Student: How does a binder grip a site where greasy leucine and isoleucine side chains lie among polar and acidic groups that need hydrogen-bond partners? The target is UPF0223 protein lp_2149 from Lactiplantibacillus plantarum: MKMPKHNDNYQYPLDETWTTAEIIKVTTFYQAIEAANEGTIATADLLAAYRDFKTVVPAKSEEKRLARDYEAASGYRIYQTMRAAQETNKQRFQYRD

The starting minibinder has 93 residues: GLDIFDKLLDLLKRVADPKKRAIYQKIIKDLREDFIKGMTKREARAVKIAIVSILRHIINKGGLSPADQEEMNDLIEEVKAVFEEKIALLPDD

The predicted pose of the binder on its target:
């Protein structure tokens, strides 16, 4: 069983050039990924959070960099979580390796 | 509650680079307004993550003295406690 690390001591990837609204969109997405990995989340909420995240981070190269840094900090895999969420028909979603 | 934001803004006065200081102060002021106007549990968790991540960034890049860095670490723990208390009282999303 994969145990999430306590994230209080990890730095989540942020960019100080983002506006506060953009920071909130990105951290909302980070929280949504965490919820999917630790419990459940409405599939629609995770997909909407991802869409909002992509408005801040449209470049795939930056998305991949943030995903690597986020995984280093949290242990959660953004790409694999999102792929599974996009393939499910369920209203509630959870991701487990 | 709101006194943690005043403490943060006061410490941010010690960020030497005026451009960085203004950026950090604006972010913390905006997040204070979000805290005041009310939040869902999900929003509060996202704001908590944002504040803590910004404060850790400032420890690493803000040019604070070692003593100010340690004060910031203490404030991060206070922020976590304040947000955990608020989140516990909010209704489930």
């Amino acid at each position: 069983m994969k145990m999430p690390k306590h994230n209080d001591n990890y730095q989540y990837p942020l960019d100080e050039t983002w506006t506060t609204a953009e920071i909130i969109k990105v951290t909302t997405f980070y929280q949504a990924i965490e919820a999917a990995n630790e419990g459940t989340i409405a599939t629609a909420d995770l997909l909407a959070a991802y869409r909002d995240f992509k408005t801040v981070v449209p470049a795939k190269s930056e998305e991949k960099r943030l995903a690597r840094d986020y995984e280093a900090a949290s242990g959660y895999r953004i790409y694999q979580t999102m792929r599974a969420a996009q393939e499910t028909n369920k209203q509630r979603f959870q991701y487990r390796d | 509650g709101l006194d943690i934001f005043d403490k943060l803004l006061d410490l941010l006065k010690r960020v030497a680079d005026p451009k960085k200081r203004a950026i950090y102060q604006k972010i913390i002021k905006d997040l204070r307004e979000d805290f005041i106007k009310g939040m869902t549990k999900r929003e509060a968790r996202a704001v908590k993550i944002a504040i803590v991540s910004i404060l850790r960034h400032i420890i690493n890049k803000g040019g604070l003295s070692p003593a100010d860095q340690e004060e910031m670490n203490d404030l991060i723990e206070e922020v976590k406690a304040v947000f955990e208390e608020k989140i516990a009282l909010l209704p489930d999303d």

Tutor: Mainly through its helices 2 and 3, which face helical and loop residues of the target. All structures and outcomes here are computed, with no experimental confirmation. Each mutant is built on and compared with the reference, the best design so far.

Student: What about I to L at position 49 and R to T at 56, in helix 3?

Tutor: That mutant comes out behind in the prediction. Leucine keeps isoleucine's contacts, but threonine loses arginine's hydrogen bond to the target's Y10 backbone, a possible cause.

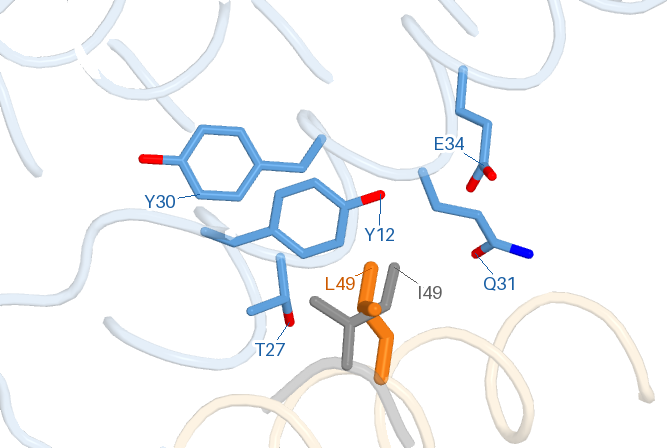
I to L at position 49, with the old side chain gray, the new orange, and target Y12, T27, Y30, Q31 and E34 blue. Each close-up shows one of several predicted models, with close polar atoms joined by dashes; the discussion ignores those that don't recur across predictions.

Student: And I to T at position 49 alone?

Tutor: The modelled interface improves greatly, and this becomes the reference. Threonine, branched like isoleucine, still fits against target Y12, T27 and Q31, and adds a hydrogen bond to Q31. That may help, though contacts also shift elsewhere.

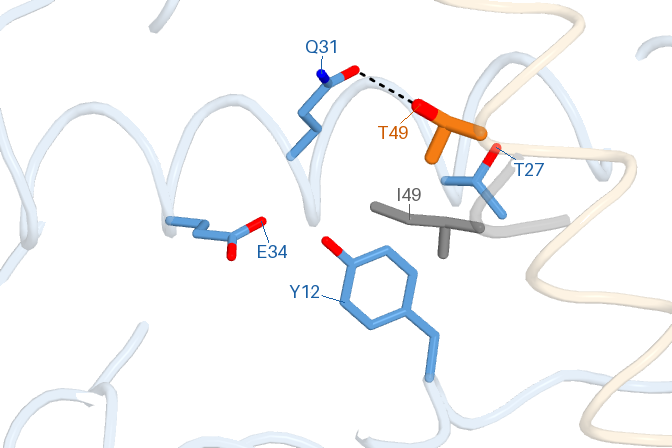
I to T at position 49, beside target Y12, T27 and Q31.

Student: K to H at position 20, with N to H at 60?

Tutor: Predicted binding is sharply reduced. The binder sits differently, losing K20's salt bridge to target E16 and N60's hydrogen bond to target Q11. Either loss could contribute.

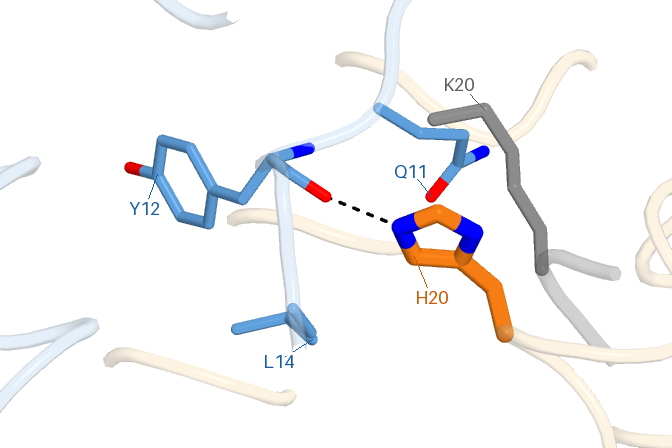
K to H at position 20 near target Q11, Y12 and L14, with the old binder overlaid on the new pose.

Student: D to G at position 30, with H to Y at 57?

Tutor: This is computed to be very unfavorable. Glycine gives up the hydrogen bond to target T20 and may loosen helix 2, while tyrosine meets target Y10 instead of L14 and E16.

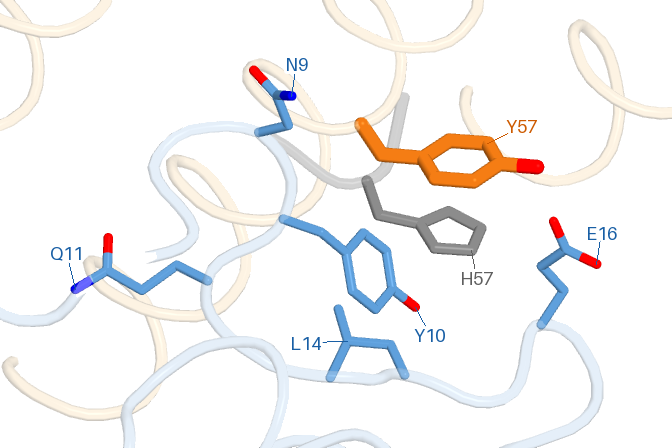
H to Y at position 57, near target Y10, L14 and E16.

Student: I to E at position 23 and I to D at 27?

Tutor: The modelled interface deteriorates badly, and the binder cannot be placed reliably. Binder I27 rests against target I23 in the reference, so a charge there plausibly spoils a hydrophobic contact.

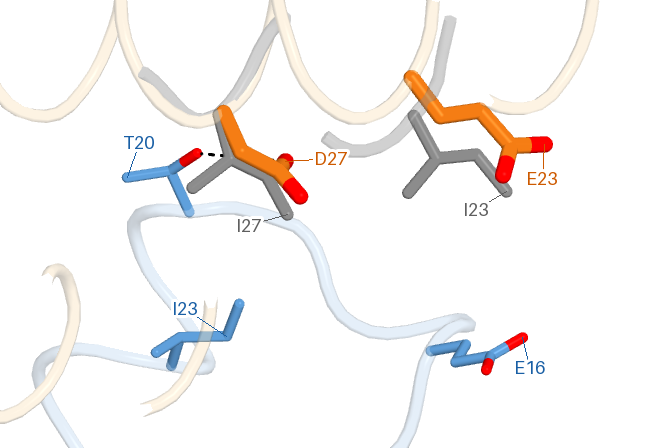
I to E at position 23 and I to D at 27, with target E16, T20 and I23.

Student: What follows from A to S at position 50 and K to R at 80?

Tutor: The mutant falls far behind in the prediction. Serine trades contact with target I24 for a hydrogen bond to T27. In helix 4, arginine replaces a salt bridge to target D8 with hydrogen bonds. New bonds apparently need not repay what they displace.

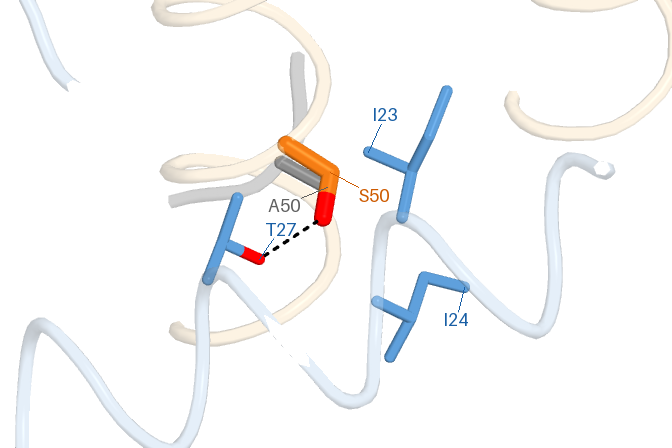
A to S at position 50, beside target I23, I24 and T27.

Student: K to H at position 20, with T to N at 49?

Tutor: Predicted binding is greatly reduced. The binder shifts, losing the salt bridge to target E16, and asparagine holds none of threonine's contacts. Blame cannot be divided between them.

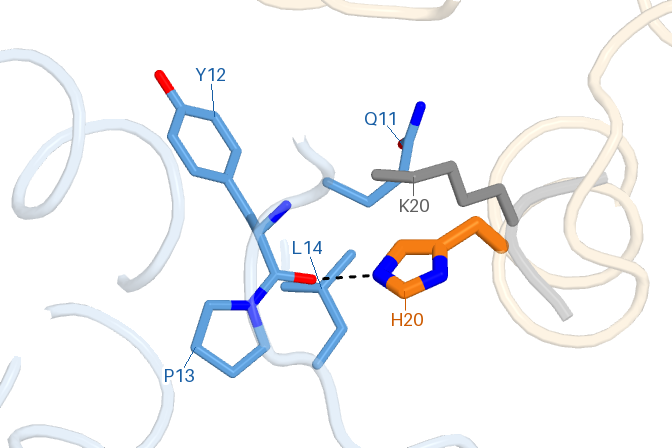
K to H at position 20 near target Q11, Y12 and L14, with the old binder superimposed on the new pose.

Student: R to N at position 56 and N to Q at 60?

Tutor: Predicted binding is essentially unchanged, so the reference stays. Position 56 loses hydrogen bonds to target D8 and N9, perhaps offset by binder K80 bonding to the D8 backbone. Glutamine preserves the bond to target Q11.

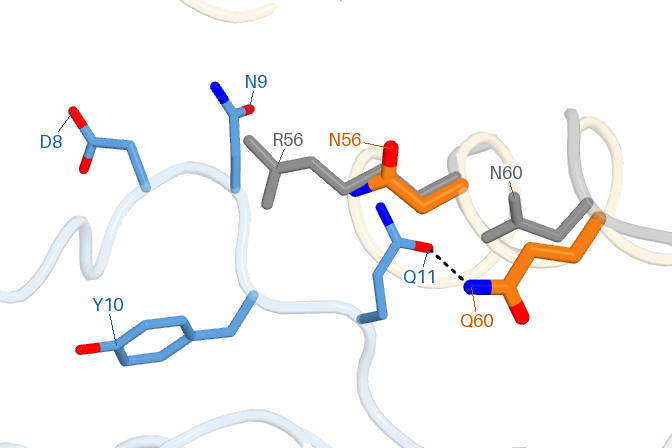
R to N at position 56 and N to Q at 60, with target D8, N9 and Q11.

Student: K to Y at position 26, with I to Q at 54?

Tutor: The pair is computed to be strongly unfavorable, leaving no trustworthy placement. Binder K26 only grazes the target, whereas I54 lies against target L14, so losing that hydrophobic contact is the likelier cause.

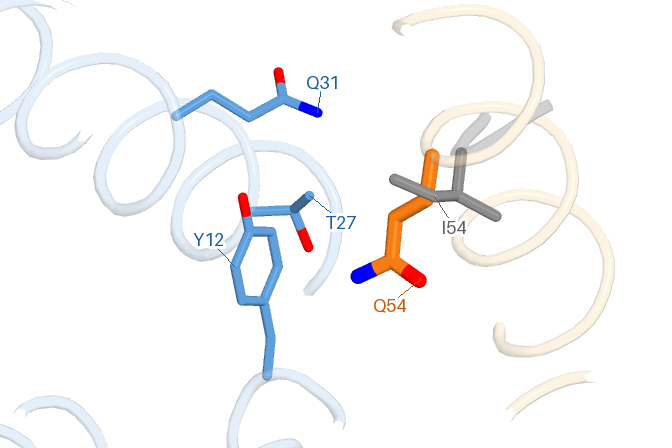
I to Q at position 54, with target Y12, T27 and Q31 and the old binder overlaid on the new pose.

Student: S to A at position 53, with H to Y at 57?

Tutor: Predicted binding is improved, and both substitutions enter the reference. Alanine, which suits helices, touches target T27 as well as Y12. Tyrosine here keeps histidine's contact with target L14 and hydrogen bond to E16, so its placement seems to depend on the accompanying substitution.

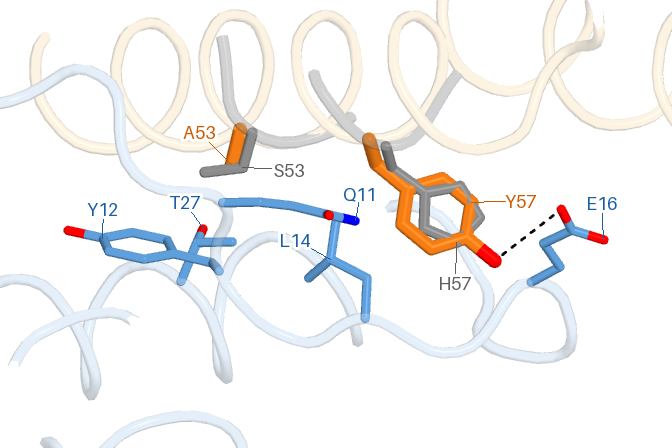
S to A at position 53 and H to Y at 57, with target Y12, L14, E16 and T27.

Student: L to F at position 31 and A to R at 46?

Tutor: This comes out slightly ahead in the prediction and becomes the reference. Phenylalanine covers target T20 and I24 as leucine does, and arginine reaches target T28. Added packing around target I23 may just outweigh losses such as binder D30's hydrogen bond.

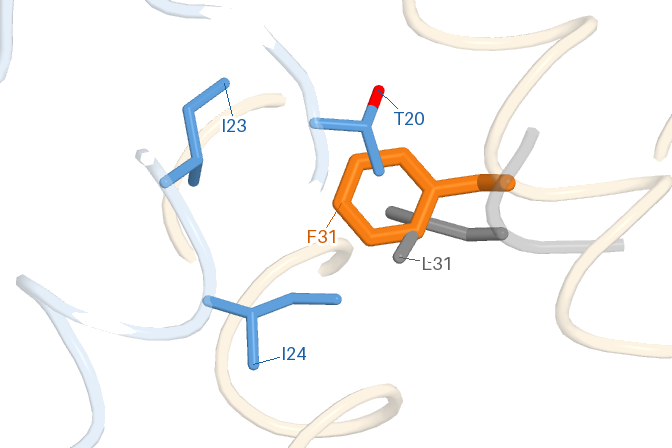
L to F at position 31, beside target T20, I23 and I24.

Student: T to I at position 49 and Y to H at 57?

Tutor: The prediction is about level, so neither is kept. Isoleucine touches target Q31 without a hydrogen bond, while histidine still engages target L14 and E16.

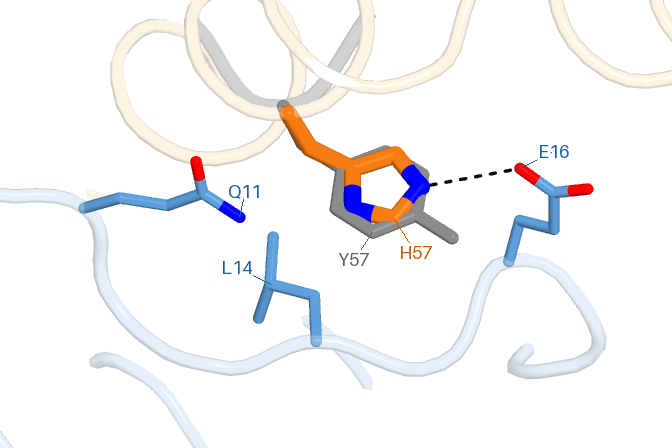
Y to H at position 57, with target Q11, L14 and E16.

Student: K to H at position 20, with Y to F at 24?

Tutor: The modelled interface holds steady, as does the reference. Histidine hydrogen-bonds to target E16 in place of the salt bridge, and phenylalanine keeps the ring contact without tyrosine's bond. Lysine therefore seems replaceable here.

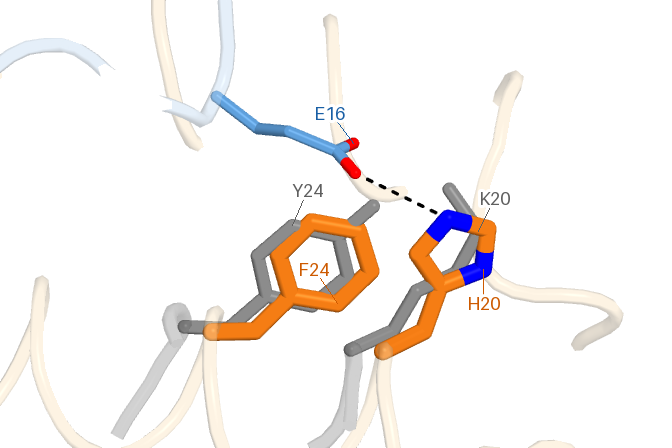
K to H at position 20 and Y to F at 24, around target E16.

Student: What does T to I at position 49 do by itself?

Tutor: Predicted binding is about the same, and threonine stays. The hydrogen bond to target Q31 disappears, so it seems dispensable in this background. The contacts do not explain why threonine matters so much more in the starting design.

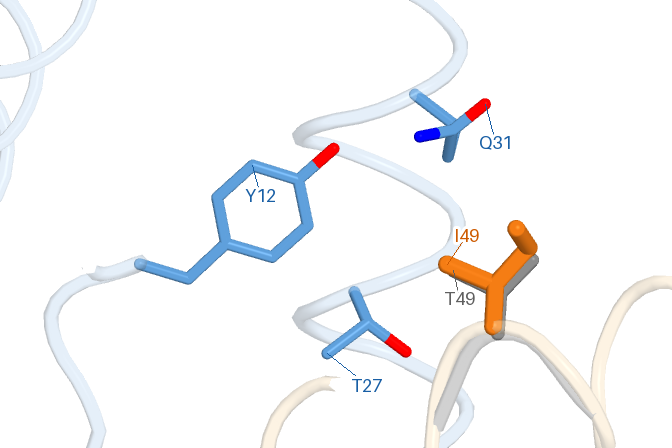
T to I at position 49, beside target Y12, T27 and Q31.

Student: G to D at position 1 and Q to K at 69?

Tutor: They are computed to be neutral and are left out. Neither the binder's tip nor this part of helix 4 makes lasting contact with the target.

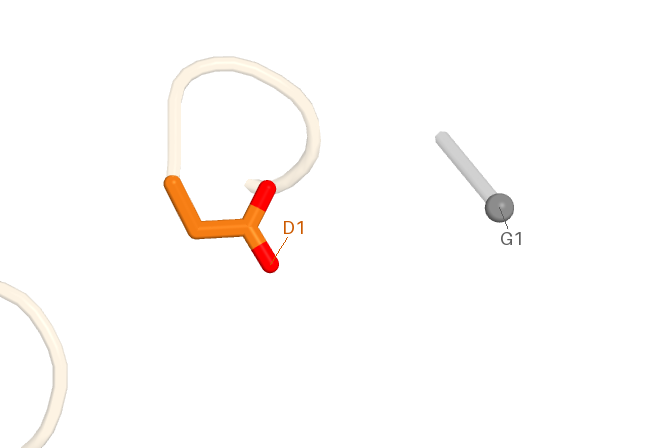
G to D at position 1, with the old binder overlaid on the new pose and no target residue nearby.

Student: Y to H at position 57, with D to N at 92?

Tutor: The mutant ties in the prediction and is set aside. Histidine again serves target L14 and E16, while position 92 lies in a loop off the interface.

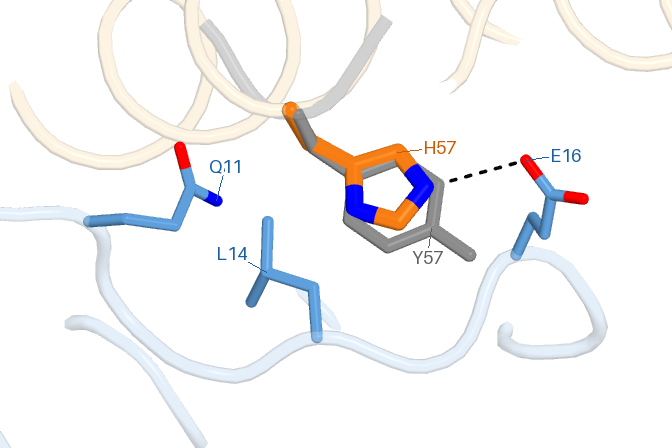
Y to H at position 57, near target Q11, L14 and E16.

Student: A to G at position 50, with Y to H at 57?

Tutor: Predicted binding hardly moves, and the reference stands. Losing the methyl thins contact with target I23 and I24, though histidine's added hydrogen bond to target Q11 may compensate.

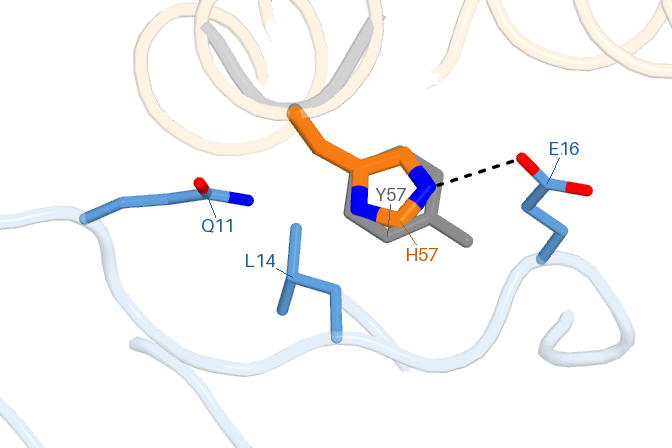
Y to H at position 57, alongside target Q11, L14 and E16.

Student: L to M at position 55 and N to Q at 60?

Tutor: The modelled interface fares about equally, so neither carries forward. Position 55 has no stable target partner, and glutamine loses the hydrogen bond to target Q11 at little apparent cost.

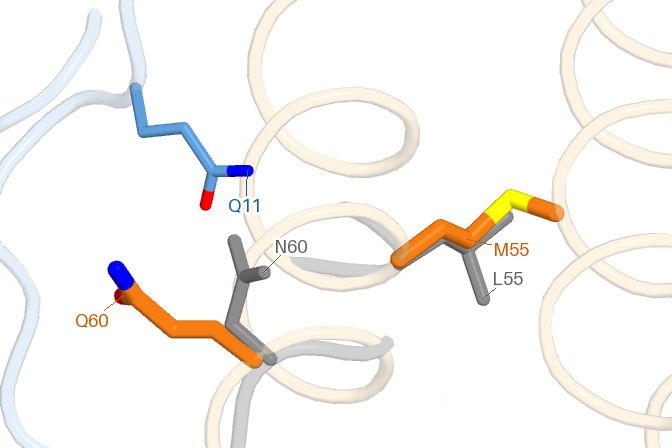
L to M at position 55 and N to Q at 60, with target Q11.

Student: And L to M at position 55 alone?

Tutor: Predicted binding is effectively unchanged, and leucine remains. Both side chains are hydrophobic, and neither consistently touches the target.

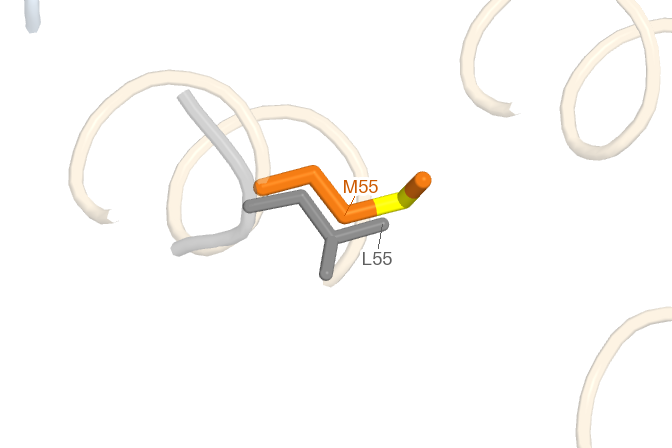
L to M at position 55, with no target residue close enough to draw.

Student: Which design leads overall?

Tutor: The one with L to F at position 31, A to R at 46, I to T at 49, S to A at 53 and H to Y at 57. It comes out far ahead of the start in the prediction: GLDIFDKLLDLLKRVADPKKRAIYQKIIKDFREDFIKGMTKREARRVKTAIVAILRYIINKGGLSPADQEEMNDLIEEVKAVFEEKIALLPDD

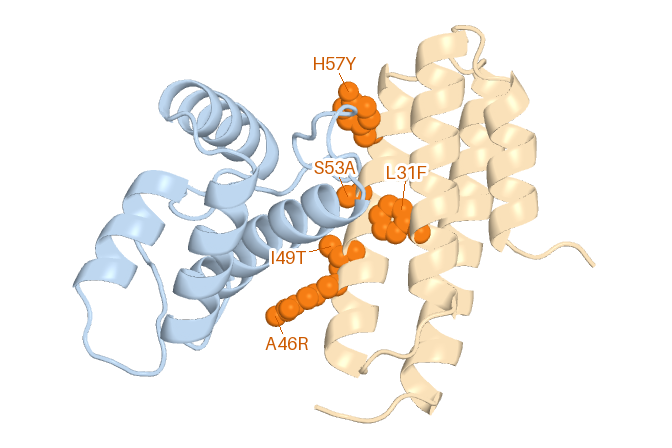
The final complex, with the target pale blue, the binder pale orange and side chains differing from the start as orange spheres.

Student: So what does this target want from a binder?

Tutor: The predictions favor a nonpolar center, with binder I27, F31, A50, A53 and I54 covering target Y12, L14, I23 and I24. Around it they favor partners for target E16: lysine or sometimes histidine at binder position 20, an aromatic ring at 24, and tyrosine or histidine at 57. Binder D30 and R46 meet target T20 and T28, and binder R42 pairs with target D45. Threonine at 49 suits target Q31, although isoleucine matches it in the final background.

They disfavor charged or polar side chains at 27, 50 and 54, glycine at 30 and asparagine at 49. Each of those warnings rests on paired substitutions, so it remains an inference.